# Substitutions in a nanobody against ribosomal protein bS20

The target is bacterial small ribosomal subunit protein bS20: MPHHKSCKKRLITAKKRNERNRQNRAMMRSRIKNYRTNVEQMSAEDKAEAVSSMYSLIDSQARKGLMPRSRASRLKARMAAAAAK

The starting nanobody is: EVQLVESGGGVVQPGGSLRLSCAASGFTLSDYIMYWYRQAAGIERELIAMILDDGNINYVDSVKGRFTISRDNSENTMYLQMNSLRAEDTGLYYCAAIDPRSSRRHPPLYWGQGTLVTVSS

This is the structural model for those sequences.
Amino acid sequence: MPHHKSCKKRLITAKKRNERNRQNRAMMRSRIKNYRTNVEQMSAEDKAEAVSSMYSLIDSQARKGLMPRSRASRLKARMAAAAAK
Amino acid sequence: EVQLVESGGGVVQPGGSLRLSCAASGFTLSDYIMYWYRQAAGIERELIAMILDDGNINYVDSVKGRFTISRDNSENTMYLQMNSLRAEDTGLYYCAAIDPRSSRRHPPLYWGQGTLVTVSS
């Protein structure tokens, strides 16, 4: 082992990154589920705002590299389709 | 100043066609999420179609296959081609726009004045 402390630091950093990624995925699933549950019952004006809010969130994920651009595009299309019901 | 102006409404027989226009000024139409809504007498306003700024399009089931949304970015105008019109399509048709990149907590939703479509035999 080249350095005992640097090996420990790398393991701790990787564990923290994994936990943040799990938390982010769980947050995204929760926001998407809440949107899908509520959007059909919204007024027309509230639907337009909700679509825009989810669109902004998904674009932010793609800009941060947390989601591939192609997946973000498909997810945005699904959010819009849910508002169209 | 942001403005949306609908046109192209009129009276048409069942099975007929109309093309609505939504001319935008004060913003670049392709940067916004654009919507078509309609409101029949005694009914709440309903969303019928949208086009996202990336070009993705969605329709409600009641108009799928009959209505086509499009845009012409060089004319800063959105269109709704309405085919196979029925009496239940009668109503006031609005376009609406919202900036999905706004940093405001409640970005404004801009509306046009509406254009009337009447389908009668």
């Amino acid at each position: 082992m080249p350095h005992h402390k640097s090996c420990k630091k790398r393991l701790i950093t990787a564990k923290k990154r994994n936990e943040r990624n799990r938390q982010n995925r769980a947050m995204m699933r929760s926001r998407i589920k809440n949107y899908r549950t509520n959007v059909e019952q919204m007024s027309a004006e509230d639907k337009a705002e909700a679509v825009s809010s989810m669109y902004s969130l998904i674009d932010s994920q793609a800009r941060k590299g947390l989601m591939p651009r192609s997946r973000a595009s498909r997810l945005k299309a699904r959010m819009a389709a849910a508002a169209a019901k | 100043e942001v403005q949306l102006v609908e046109s192209g409404g009129g009276v048409v027989q069942p099975g007929g066609s109309l093309r609505l226009s939504c001319a935008a000024s004060g913003f670049t139409l392709s940067d916004y999420i654009m919507y078509w809504y309609r409101q029949a007498a005694g009914i709440e306003r309903e969303l019928i179609a949208m086009i996202l700024d990336d070009g993705n399009i969605n329709y409600v089931d009641s108009v799928k296959g009959r209505f086509t949304i499009s845009r012409d970015n060089s004319e800063n105008t959105m269109y709704l081609q309405m085919n196979s019109l029925r009496a239940e399509d009668t109503g006031l048709y609005y376009c609406a726009a919202i900036d999905p990149r706004s940093s405001r907590r409640h970005p404004p939703l801009y509306w046009g004045q509406g254009t009337l479509v009447t389908v009668s035999s």

Residues are numbered sequentially along each chain, without an antibody numbering scheme. The site on the target is helical. One stretch, from Ala44 to Asp59, offers Val51 and the ring of Tyr55 among small and charged residues. The other, from Lys76 to Ala84, presents mostly alanine methyl groups. The nanobody meets this surface with all three CDR loops and part of its framework.

Every structure and binding outcome here is computed rather than measured. Each mutant is compared with its parent, the best design up to that point.

1. The first mutant has asparagine in place of Leu52, a CDR2 residue resting on target Tyr55 and Ala80. If tested, it should come out behind the parent. The model cannot place this mutant reliably, but a polar amide is probably a poor substitute for leucine between a ring and a methyl group. Leu52 stays.

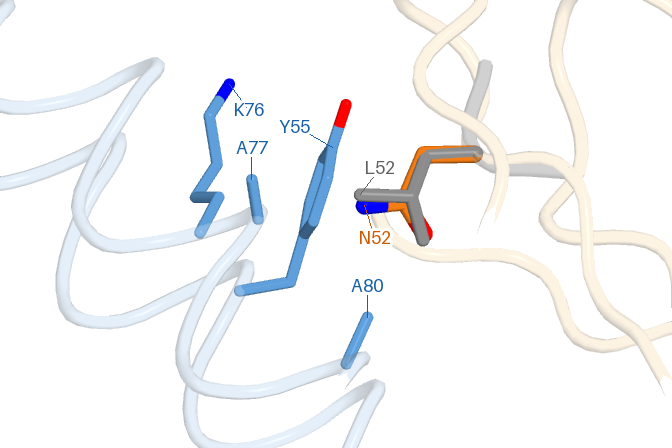
Asparagine (orange) in place of Leu52 (gray), laid onto the parent's pose, with target Tyr55, Lys76, Ala77 and Ala80 in blue. Only one of the repeated predictions is pictured each time, with dashes for its possible hydrogen bonds; the discussion ignores those that don't recur across predictions.

2. This mutant has leucine in place of Ile33 in CDR1 and glycine in place of Asp54 in CDR2. Ile33 lies against target Ser52 and Tyr55, and Asp54 forms a salt bridge with target Lys76. The computed call on binding is favorable, and both substitutions carry forward. Leu33 keeps the old contacts and also reaches target Val51, while Gly54 makes no lasting contact. Binder Pro100 gains a backbone hydrogen bond to target Ser56, and binder Asp53 loses its hydrogen bond to target Tyr55 and sits near the like charge of target Asp59. The added hydrophobic contact may outweigh the losses, though this pair alone cannot assign credit.

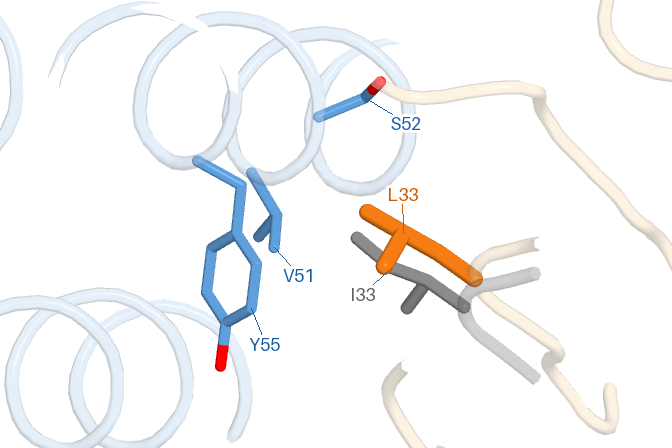
Leucine in place of Ile33, with target Val51, Ser52 and Tyr55.

3. Next is isoleucine in place of Leu52, which in this parent touches target Tyr55. The prediction is little change in binding. Isoleucine meets the same ring, so either hydrophobic isomer appears to serve in this setting. The parent keeps leucine.

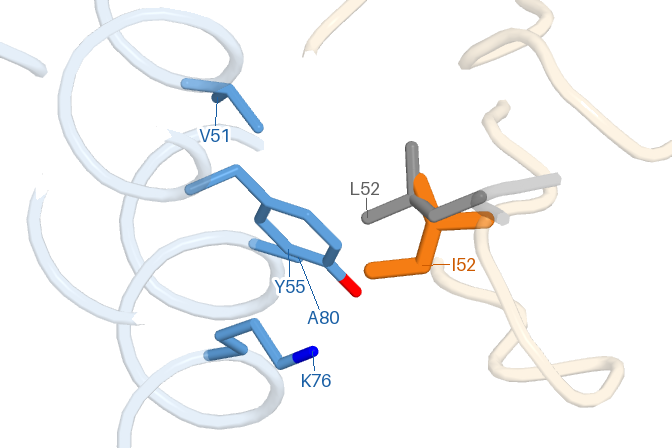
Isoleucine in place of Leu52, with target Val51, Tyr55, Lys76 and Ala80.

4. Serine goes in place of Met50, the CDR2 residue lying on target Ala80. In a test, this mutant should fall far behind the parent. No dependable bound structure emerges. Short, polar serine presumably cannot fill the space that methionine occupies over the alanine surface, and Met50 is retained.

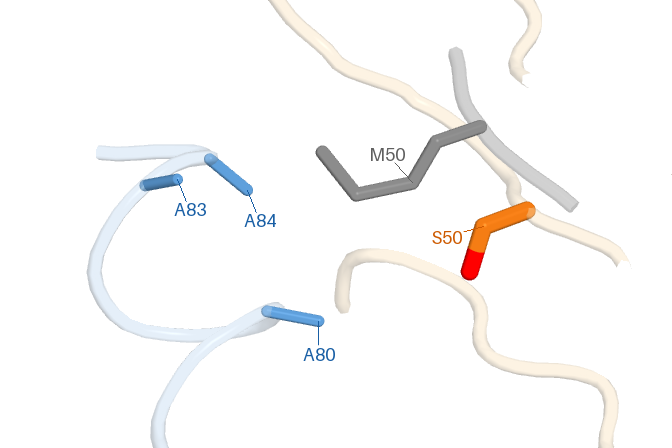
Serine in place of Met50, with target Ala80, Ala83 and Ala84.

5. Leucine stands in place of Tyr59, a CDR2 residue that only grazes target Ala84. Evaluated for its effect on binding, it is predicted to be neutral. Leucine stays just as peripheral, which suggests that the ring contributes little directly. The parent is unchanged.

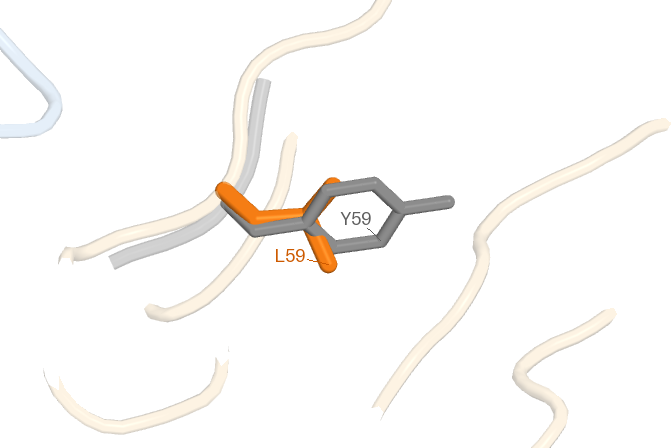
Leucine in place of Tyr59, with no target residue near enough to draw.

6. In CDR3, tyrosine goes in place of Pro100, which makes a backbone hydrogen bond to target Ser56. The predicted call is enhanced binding, and this mutant becomes the parent. Tyr100 keeps that bond, lies against target Ser52, Tyr55 and Ser56, and hydrogen-bonds to target Asp59. The likely benefit is a side chain that covers helix surface beyond the reach of proline's compact ring.

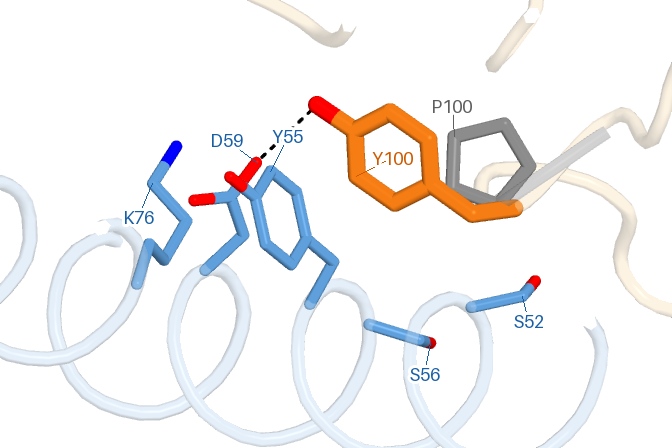
Tyrosine in place of Pro100, with target Ser52, Tyr55, Ser56 and Asp59.

7. Isoleucine in place of Leu52 recurs in the new parent, where leucine touches both target Tyr55 and Ala80. If tested, it should trail the parent, so leucine stays. Ile52 touches only Tyr55, while binder Met50 loses contact with target Ala83 and binder Asp53 with target Tyr55. Branching next to the backbone may cost reach toward Ala80, a contact that the parent of mutant 3 does not have to lose.

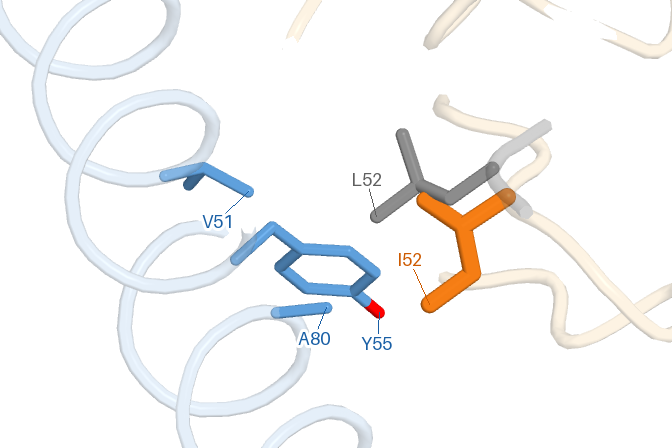
Isoleucine in place of Leu52, with target Val51, Tyr55 and Ala80.

8. This mutant carries alanine in place of Asn58, a CDR2 residue set against target Ala80 and Ala81. The modelled effect on binding is neutral. Ala58 holds only the Ala80 contact, so the amide and its reach to Ala81 seem dispensable. Asn58 remains in the parent.

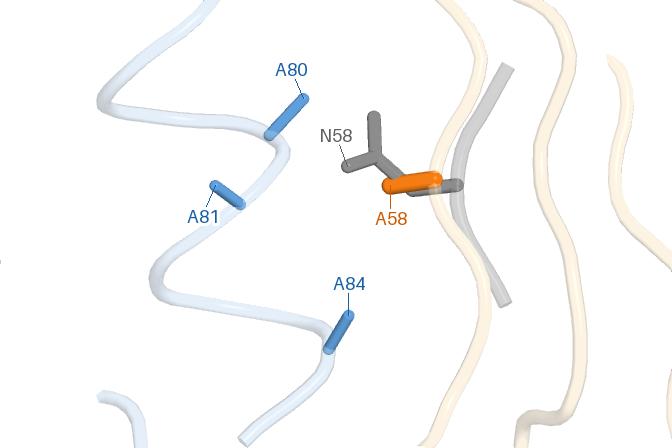
Alanine in place of Asn58, with target Ala80, Ala81 and Ala84.

9. Methionine in place of Tyr35 comes together with leucine in place of Asp53. Tyr35, in CDR1, rests on target Ala48 and hydrogen-bonds to its backbone. Asp53, in CDR2, touches target Tyr55 and forms a salt bridge with target Lys76, close to target Asp59. Predicted binding is sharply reduced, and neither substitution is kept. The mutant's placement is too uncertain to give contacts. Methionine lacks the hydroxyl and leucine the charge that the old polar interactions need, and either loss, or both, could be responsible.

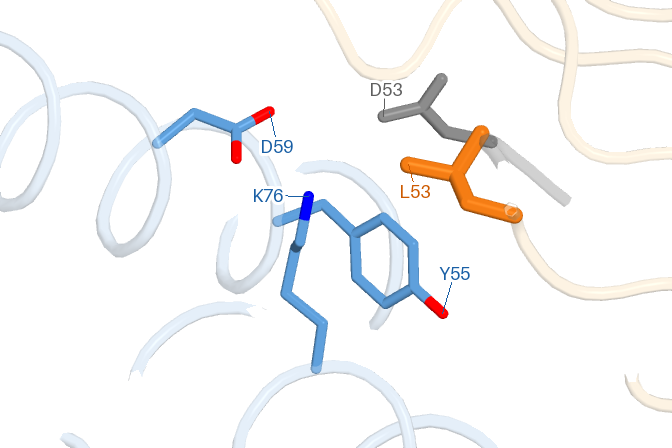
Leucine in place of Asp53, with target Tyr55, Asp59 and Lys76.

10. Tryptophan goes in place of Asn58, over target Ala80 and Ala81. This mutant is expected to come out behind the parent. The indole keeps both contacts and adds target Ala77, but binder Met50 loses target Ala83. Since alanine is tolerated here, the trouble is probably bulk that disturbs the neighboring fit. Asn58 stays.

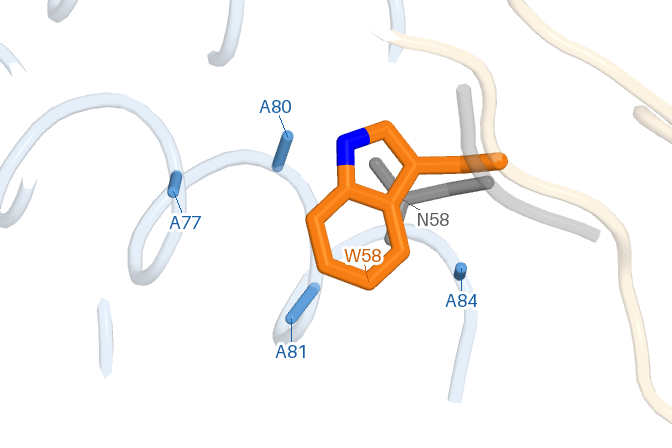
Tryptophan in place of Asn58, with target Ala77, Ala80, Ala81 and Ala84.

11. Aspartate in place of Gly54, which has no persistent target contact, puts back the starting residue. The computed call is favorable, giving a new parent. Asp54 now leans on target Tyr55 and hydrogen-bonds to it, and binder Tyr100 adds packing against target Asp59. Binder Asp53 no longer sits by target Asp59 or Tyr55, and binder Leu52 loses target Ala80. The new bond and reduced charge repulsion plausibly explain the gain, which also points to Leu33 as the useful half of mutant 2.

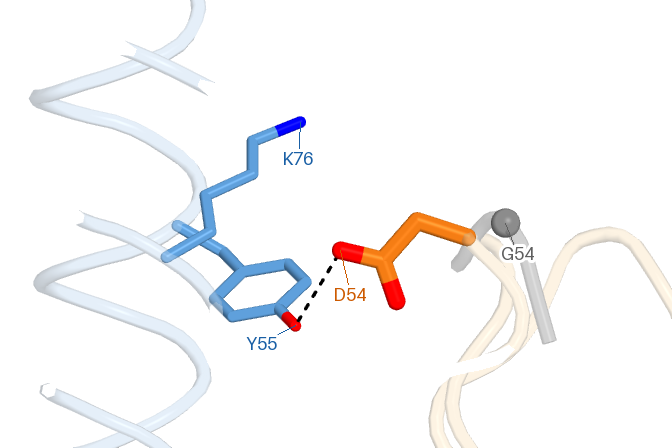
Aspartate in place of Gly54, with target Tyr55 and Lys76.

12. Next comes tyrosine in place of Asn56, a CDR2 residue that hydrogen-bonds to target Tyr55 and touches target Ala77. The prediction is much weaker binding, so Asn56 is retained. The ring spreads over target Ala77, Ala80 and Ala81 and hydrogen-bonds to the Ala81 backbone, while binder Met50 and Asn58 gain target Ala84. However, this position's bond to Tyr55 disappears, as does the packing of binder Asp54 on that ring. Wider coverage of the alanines apparently cannot repay a looser hold on Tyr55.

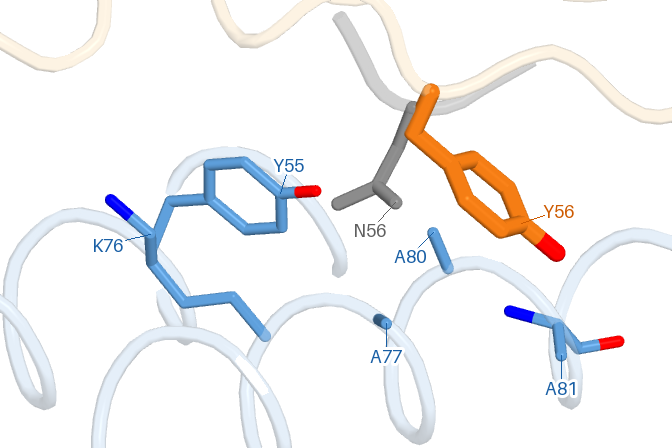
Tyrosine in place of Asn56, with target Tyr55, Ala77, Ala80 and Ala81.

13. Aspartate stands in place of Tyr100, which covers target Ser52, Tyr55, Ser56 and Asp59 and hydrogen-bonds to the last. If tested, it should come out level with the parent. Asp100 still touches Ser52 and Tyr55, though its charge lies near Asp59, and binder Asp54 gains a salt bridge with target Lys76. The shared packing may matter more than tyrosine's hydrogen bond, or the salt bridge may offset the loss. The parent keeps Tyr100.

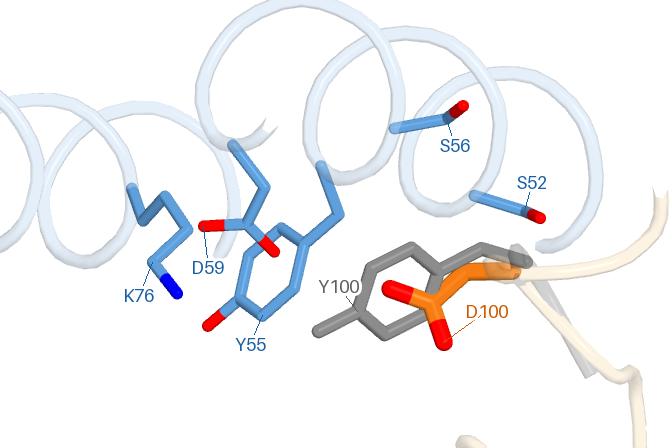
Aspartate in place of Tyr100, with target Ser52, Tyr55, Asp59 and Lys76.

14. This mutant pairs glutamate in place of Asp54 with alanine in place of Tyr100. Both old residues touch target Tyr55, and Tyr100 also spans target Ser52, Ser56 and Asp59. The computed call on binding is strongly unfavorable, and the parent stands. Neither new side chain holds a contact, and binder Leu33 loses target Val51. Glutamate may be too long for aspartate's hydrogen bond and alanine too short to reach the helix, but their effects cannot be separated.

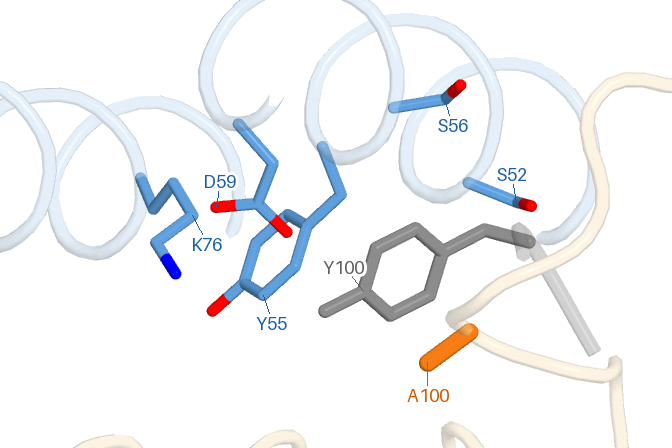
Alanine in place of Tyr100, with target Ser52, Tyr55, Ser56 and Asp59.

15. Tyrosine in place of Met50 accompanies valine in place of Leu109. Met50 rests on target Ala80, and Leu109, in CDR3, on target Glu45 and Ala48. The predicted call is greatly reduced binding, and both substitutions are dropped. The model settles on no convincing complex. A rigid ring may crowd the alanine surface, or the shorter valine may leave a gap, so the cause remains open.

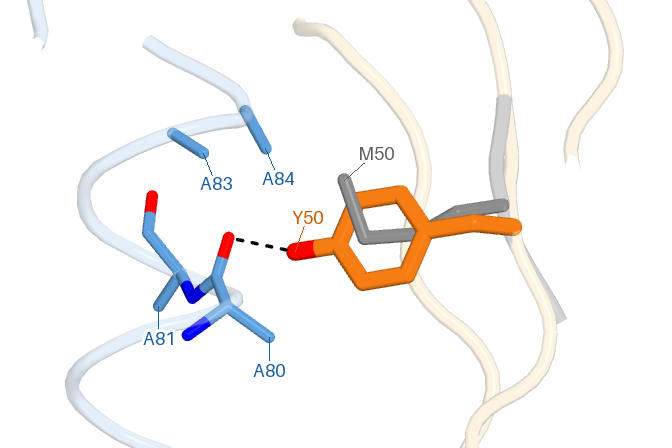
Tyrosine in place of Met50, with target Ala80, Ala81, Ala83 and Ala84.

16. Isoleucine goes in place of Tyr59, which just brushes target Ala84. In a test, it should finish far behind the parent. Ile59 is equally marginal, so its own contacts do not explain the result. Elsewhere, binder Asp54 and Asn56 both lose their hydrogen bonds to target Tyr55. Since leucine is tolerated here, albeit in an earlier parent, isoleucine's branching near the backbone may shift CDR2. Tyr59 stays.

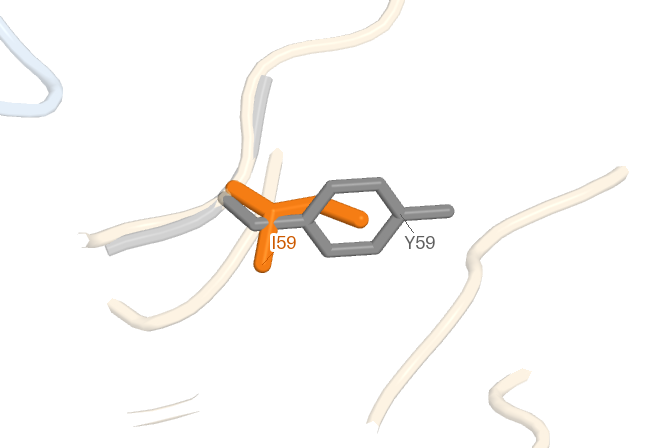
Isoleucine in place of Tyr59, with no target residue close enough to show.

17. Isoleucine in place of Leu33 returns the starting residue to a position touching target Val51, Ser52 and Tyr55. The modelled effect on binding is strongly unfavorable, and Leu33 is kept. Ile33 meets Ser52 and Tyr55 but misses Val51, and binder Asn56 loses its hydrogen bond to target Tyr55. This single substitution supports the reading of mutant 2: leucine branches farther from the backbone, which probably lets it reach the valine.

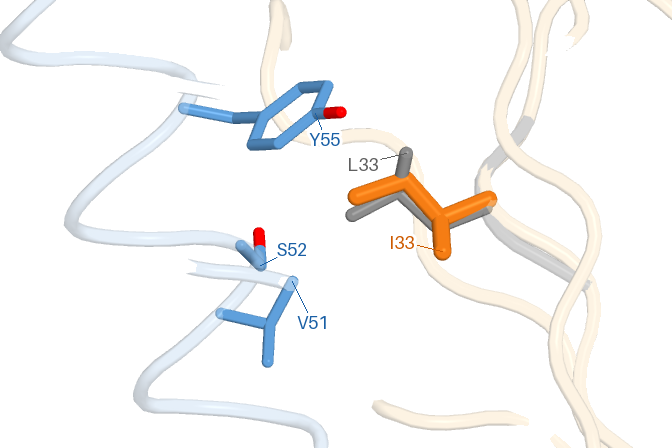
Isoleucine in place of Leu33, with target Val51, Ser52 and Tyr55.

The best design of the series is mutant 11: EVQLVESGGGVVQPGGSLRLSCAASGFTLSDYLMYWYRQAAGIERELIAMILDDGNINYVDSVKGRFTISRDNSENTMYLQMNSLRAEDTGLYYCAAIDYRSSRRHPPLYWGQGTLVTVSS

It differs from the start by leucine in place of Ile33 and tyrosine in place of Pro100. Its predicted binding ranks far above the start's, and its interface is modelled with confidence.

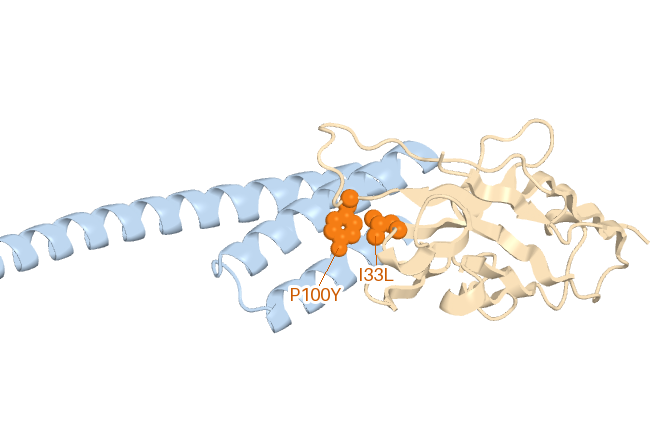
The whole final complex, with the target in pale blue, the nanobody in pale orange, and its Leu33 and Tyr100 side chains as orange spheres.

The predictions favor a binder that surrounds target Tyr55 with both hydrophobic packing and hydrogen bonds. On the nanobody, that means leucine at 33, reaching on to target Val51, leucine at 52, and the short polar side chains of Asp54 and Asn56. Position 100 suits a side chain that lies on target Ser52 and Tyr55, with aspartate doing about as well as tyrosine. Over the target's alanines, the models prefer flexible, hydrophobic Met50 and a modest residue at 58. Binder Tyr35, Tyr37, Arg45, Leu109 and Trp111 hold the region from target Ala44 to Ala48, although none is varied alone.

The substitutions to avoid, on these predictions, are serine at 50, asparagine at 52, large aromatics at 56 or 58, and isoleucine at 33, at 59 or, alongside Tyr100, at 52. Extra contact with the alanine surface is not favored when it comes at the expense of the hydrogen bonds to target Tyr55.